Mutating a minibinder against a Penicillium HeLo domain protein

Our target is a prion-inhibition and propagation HeLo domain-containing protein from Penicillium.

Here is the target sequence: MTLFSKLTKSQEERPLQPESPPIKYKLAMPYIEPIKRMRWQDAYGHECRIFKHELSELSRTLRYDPKQLGFDRIDIVCKRLMALSFQIQRVLEAANGMFEENADSNYVRRAPPGWFVDRVEDAEIEIQCSILEYNLCKKAEQLREDHSMDLMVAAYLETMMEDFEKDFGV

And here is the starting binder: MPRRRRLSREEEERRIKFHLLRLLVLIVRRLFRRLKRYRDDEEKRERYKRLLRETFELIKEVFAGGDFDEAEERIERIEAAM

All the structures are computed, and every effect on binding is judged from these models rather than measured.

We begin with V28E+R39E. The binder's V28 rests against target L132, and its R39 forms a salt bridge with target E121. Predicted binding is much weaker, and the model cannot place the binder reliably. One glutamate probably puts charge against a greasy surface, while the other turns attraction into repulsion.

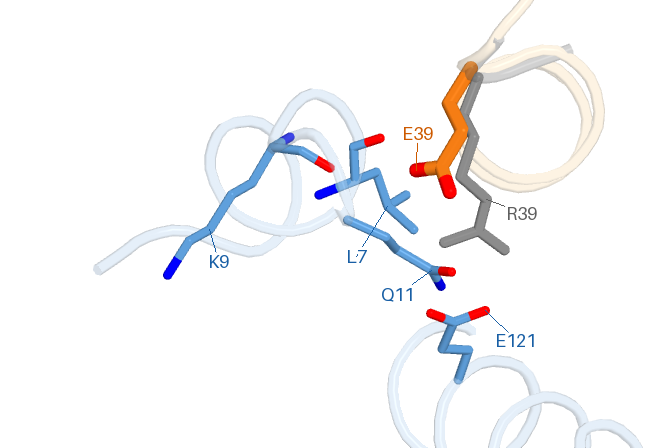
R39E near target L7, K9, Q11 and E121, with the old side chain gray, the new one orange and target residues blue. These views use one predicted model apiece and draw its polar contacts as dashes; the discussion ignores those that don't recur across predictions.

Next is K36R+F63R. Binder K36 pairs with target D118 and D122 and hydrogen-bonds to the D118 backbone, while F63 lies on target K139 and A140. This mutant comes out far behind in the prediction, with no dependable pose. Position 36 stays positive but may need lysine's shape, and arginine at 63 may be repelled by target K139.

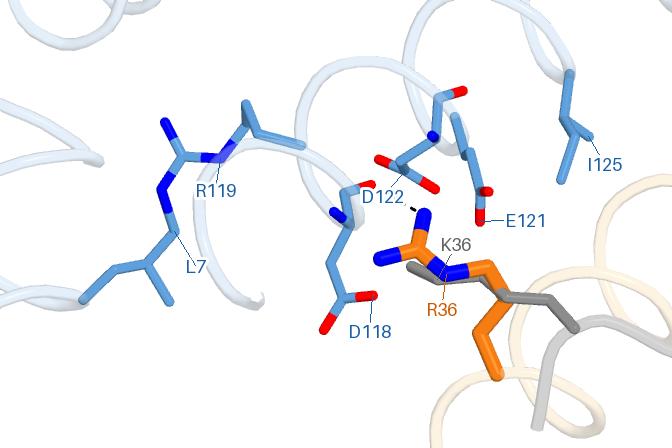
K36R among target D118, E121, D122 and I125.

In F32G+K36H, that lysine changes along with a phenylalanine touching target L3, F4, L7 and I125. Predicted binding falls sharply, and the placement is uncertain. Glycine leaves no side chain to bury and tends to loosen a helix, and histidine, short and mostly neutral, is probably a poor partner for the aspartates.

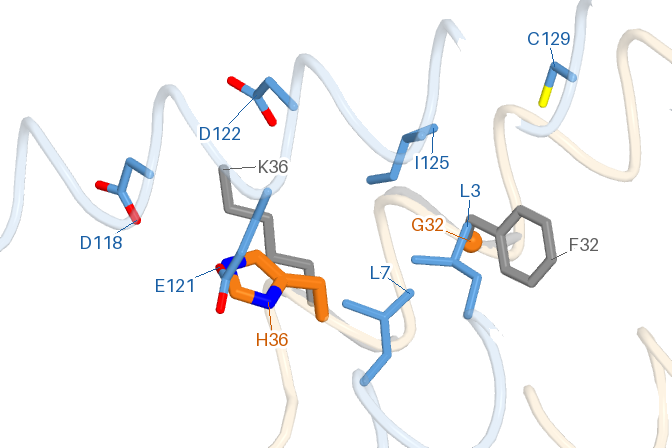
F32G+K36H near target L3, L7, D118, D122 and I125.

Now take R14W+F18Q. Binder R14 only grazes target Q142, and F18 sits against target C137 and Q142. The mutant comes out ahead in the prediction and becomes the best design so far. W14 lies across target A140, E141 and R144, Q18 makes little contact, and the binder shifts, taking its F32 from target F4 and L7 toward C129 and M160. The broad tryptophan ring plausibly helps, but we cannot separate the two mutations.

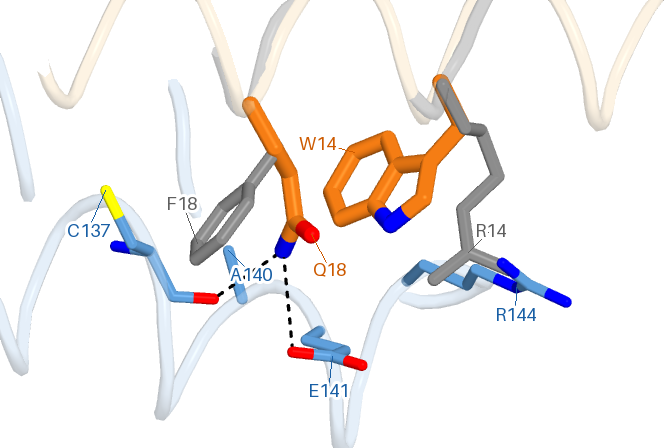
R14W+F18Q beside target C137, A140, E141 and R144.

On that background we try R29P+R39I. Binder R29 bridges to target E126 and touches C129, and R39 still pairs with target E121. Predicted binding is far weaker. In a shifted pose, P29 retains only target C129 and I39 meets target F168. Both salt bridges are gone, and proline probably distorts the first helix too.

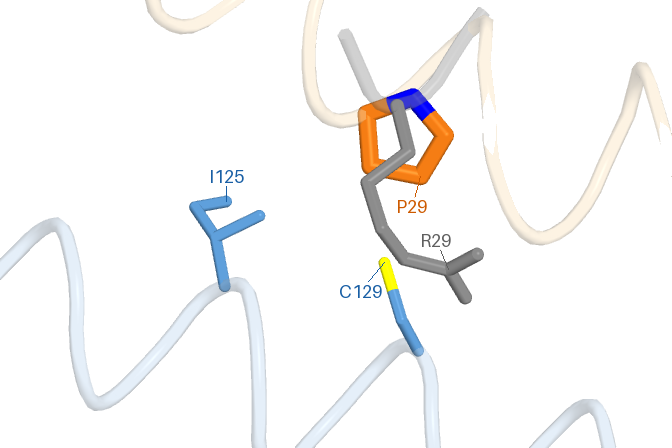
R29P beside target I125 and C129.

K60F+F63M alters the second helix, where K60 touches target A154 and L157, and F63 touches target L136, A140, M149, D150 and V153. The prediction comes out about level, so neither mutation is kept. The pose moves, with F60 covering target V153, A154 and L157, and M63 meeting target L136, K139, A140 and V153. This looks like an even exchange of nonpolar packing.

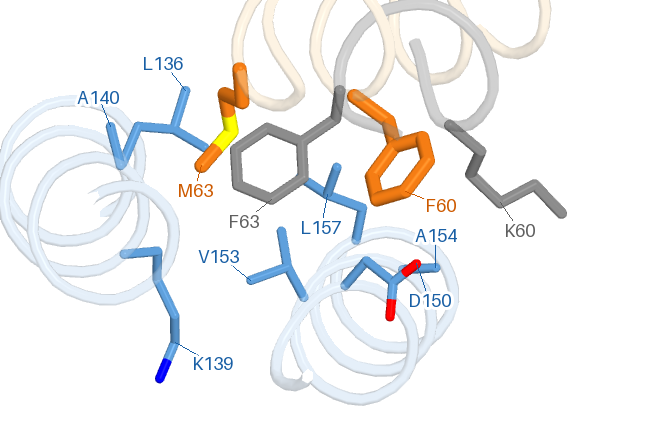
K60F+F63M near target L136, K139, A140, V153, A154 and L157.

L23K+F63M combines the same change at 63 with one at a leucine that has no lasting contact with the target. Predicted binding is essentially unchanged, and we keep the best design so far. K23 also stays clear, while M63 settles against target L136, K139, A140 and L143. Methionine seems an adequate substitute for the ring.

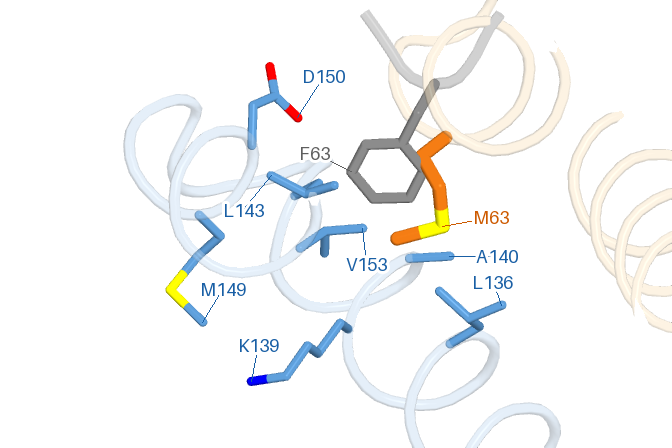
F63M among target L136, K139, A140, L143 and V153.

Then comes W14R+F63M, replacing the tryptophan on target A140, E141 and R144 and the phenylalanine near target L136. Predicted binding is stronger, and we carry both forward, along with Q18. The binder shifts again: R14 touches target Q142 and bridges to E145, M63 sits on target L136, K139 and A140, and binder F56 gains target L132. Since earlier mutants with M63 came out level, the gain may depend on the combination and its new pose.

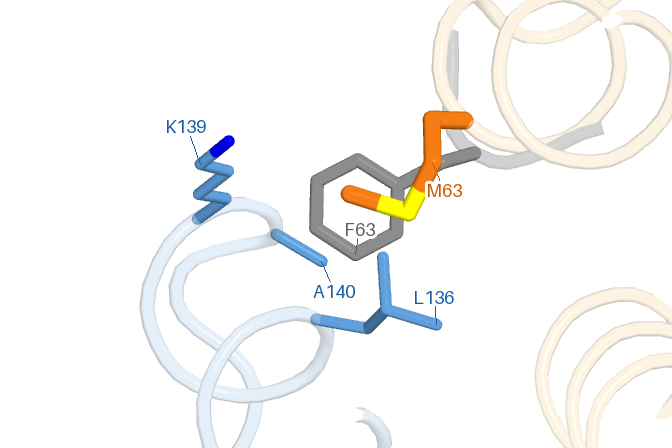
F63M against target L136, K139 and A140.

With F32R+R39T, we change the ring now resting on target F4, L7 and I125, and the arginine paired with target E121. The mutant lands far behind in the prediction, without a trustworthy pose. Burying charge among those nonpolar residues is probably costly, and threonine cannot form the salt bridge.

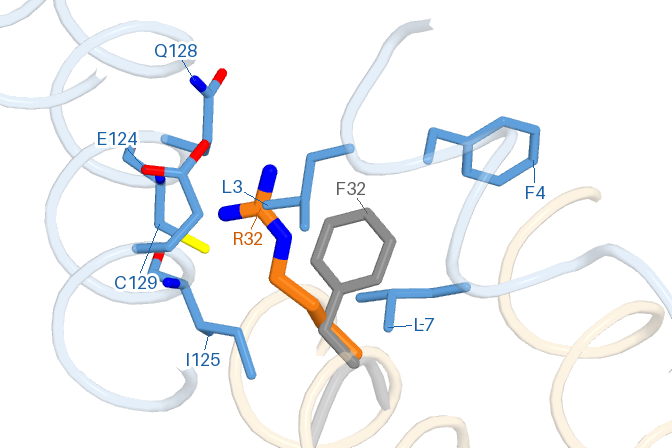
F32R near target L3, F4, L7 and I125.

Consider R22N+L52W. Binder R22 bridges to target E133 and D146, though it is also near the positive R144, and L52 touches target F4. Predicted binding is much weaker, and no convincing complex emerges. Asparagine gives up the charge pairing, and tryptophan may be too bulky at 52.

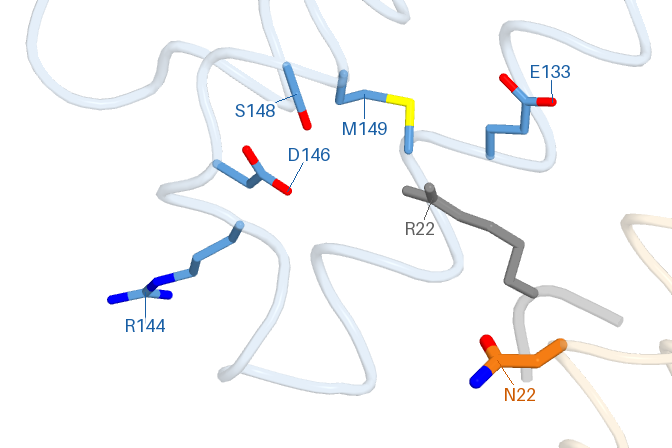
R22N near target E133, R144 and D146.

In R33K+L35F, the arginine we replace pairs with target D122 and leans on I125, and the leucine touches target L7. This one comes out far behind in the prediction. K33 keeps target I125 and pairs with E126 instead, while F35 has no stable contact. The lost leucine packing may matter, but these modest changes hardly explain so large a drop.

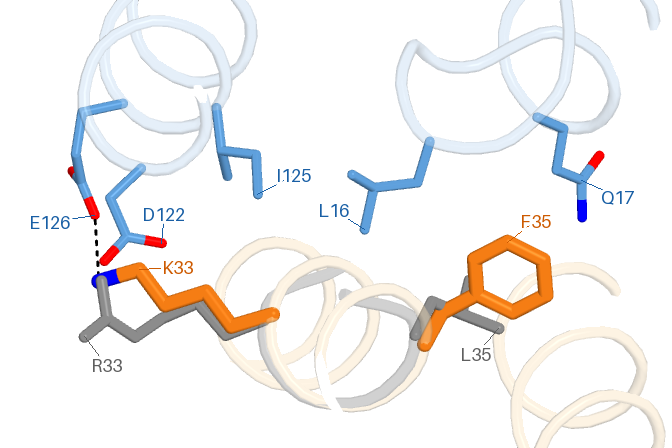
R33K+L35F with target D122, I125 and E126.

F32R+M63A changes the phenylalanine on target F4, L7 and I125 and the methionine on target L136, K139 and A140. Predicted binding drops steeply, and the binder has no reliable position. Arginine again seems ill suited to 32, though alanine may also be too short to fill the space at 63.

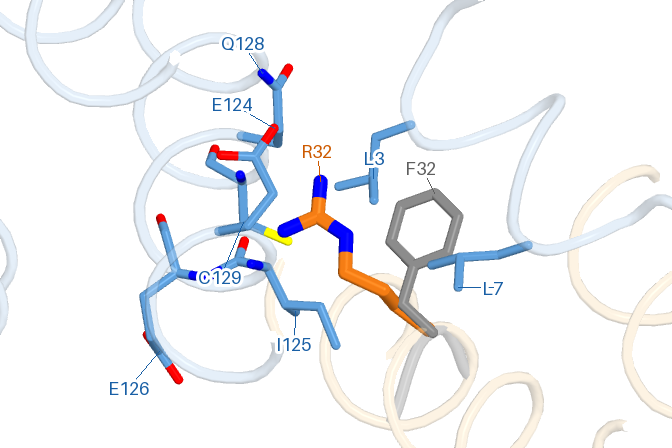
F32R near target L3, L7, I125 and C129.

We turn to V25L+F56Y. Binder V25 fits against target C129, L132 and E133, and F56 also touches L132. Predicted binding is far weaker, with the pose left in doubt. If the fit around target L132 is tight, an extra carbon or a hydroxyl could be enough to upset it.

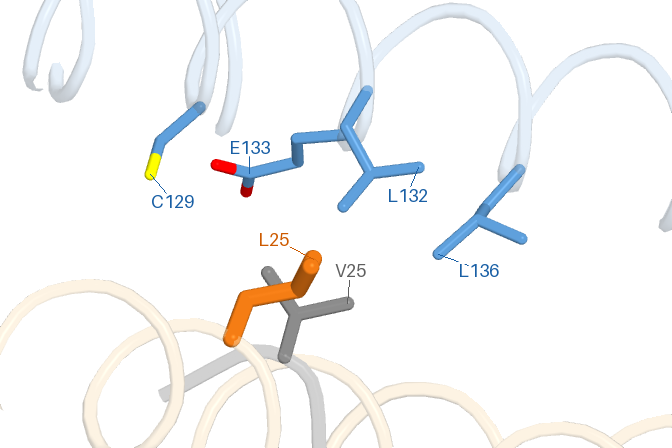
V25L among target C129, L132, E133 and L136.

D40H+R45K involves a loop aspartate that brushes target Q11 and an arginine against target S10. The mutant trails by a wide margin in the prediction. Neither new residue holds a contact, and the binder moves, its F56 leaving target L132 and its M63 leaving target A140. The indirect losses may matter, though the contacts do not show why they occur.

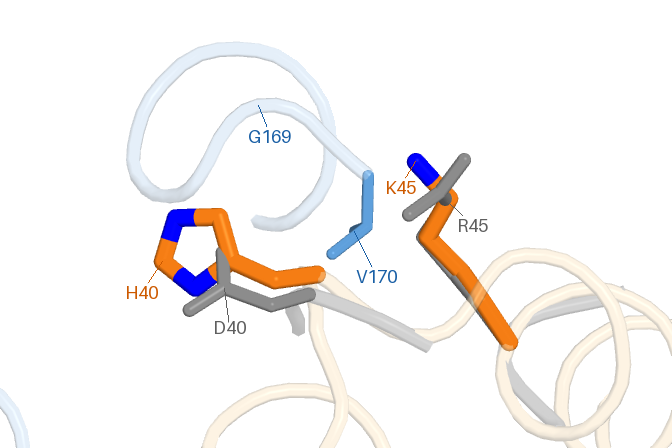
D40H+R45K with target G169 and V170.

Next we have Q18N+K36N. Binder Q18 scarcely reaches target Q142 and L143, whereas K36 is bonded to target D118 and D122. Predicted binding is much weaker, and the model offers no firm placement. The lysine is the likelier loss, since asparagine has neither its reach nor its charge.

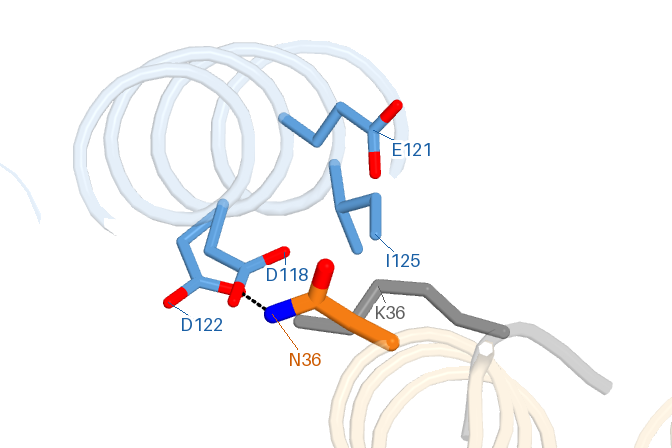
K36N among target D118, E121, D122 and I125.

L26Y+F56W replaces a leucine that skims target M149 and the phenylalanine on target L132. It comes out far behind in the prediction. Neither new ring keeps a contact, and in the shifted pose binder V28 loses target L132 as well. As with tyrosine, a larger and partly polar ring may fit poorly at 56.

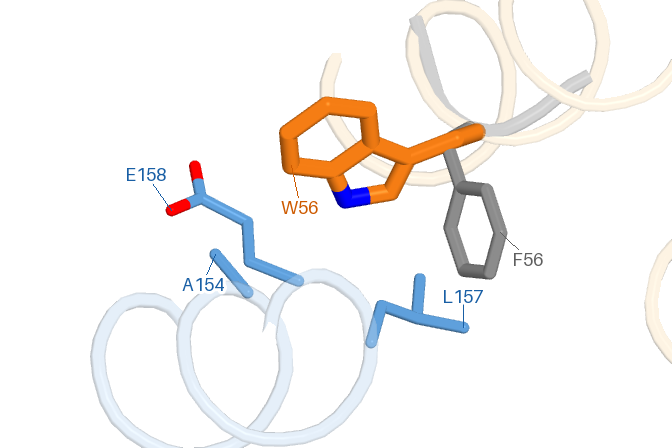
F56W near target A154, L157 and E158.

Now R14W+F32M. Binder R14 touches target Q142 and bridges to E145, and F32 rests on target F4, L7 and I125. Predicted binding is stronger, and both mutations stay. W14 returns to target A140, E141 and R144, and M32 nestles against target I125, F164 and F168. As the pose shifts, binder V28 moves from target L132 to F164, and binder R29 gains a bridge to target E133. Unlike glycine or arginine, methionine offers a flexible nonpolar chain, which may suit this arrangement. Position 14 has now improved the prediction in both directions, each time with a partner mutation, so its value probably depends on context.

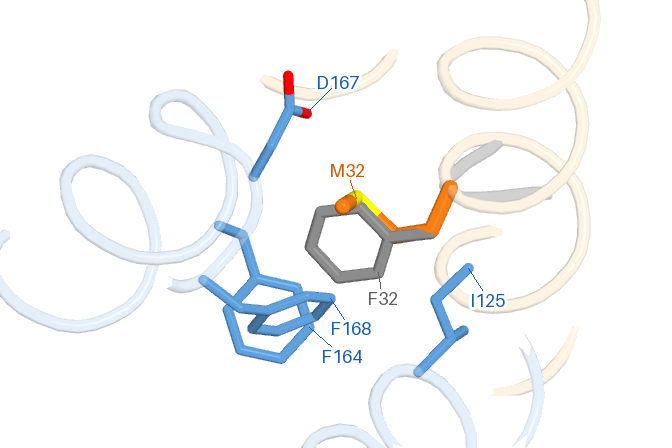
F32M beside target I125, F164 and F168.

That makes the overall best design R14W+F18Q+F32M+F63M. It comes out far ahead of the start in the prediction, with a confidently modelled interface.

Its sequence is: MPRRRRLSREEEEWRIKQHLLRLLVLIVRRLMRRLKRYRDDEEKRERYKRLLRETFELIKEVMAGGDFDEAEERIERIEAAM

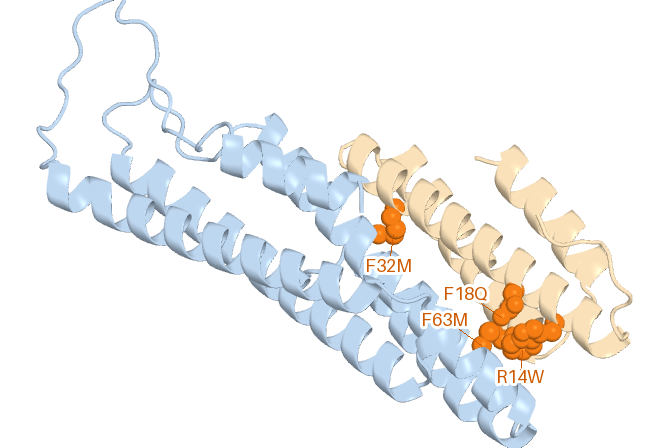
The final complex, with the target pale blue, the binder pale orange and side chains that differ from the start as orange spheres.

So what does this target want? Bearing in mind that every mutant changed two positions, the predictions favor a nonpolar core bordered by positive charge. In the core, binder V25 meets target L132, V28 and L52 meet target F164, and F56 lies among target L132, L157, M160, M161 and F164. Binder I59 adds packing on target L136 and L157. Medium or large nonpolar side chains suit 32 and 63, with methionine at both in the best design, facing target I125, F164 and F168 and target L136, A140, L143 and V153, respectively. Tryptophan at 14 covers target A140, E141 and R144, though arginine also serves in another pose.

Along the acidic edge, the predictions favor lysine at 36 for target D118 and D122, arginines at 29 and 33 for target E126, and arginine at 39 for target E121. They disfavor losing those charges, adding charge at 28, 32 or 63, enlarging 25, 52 or 56, and putting glycine or proline in the first helix. Even conservative swaps deserve caution, since the mutants containing K36R, R33K or V25L all fall far behind in predicted binding.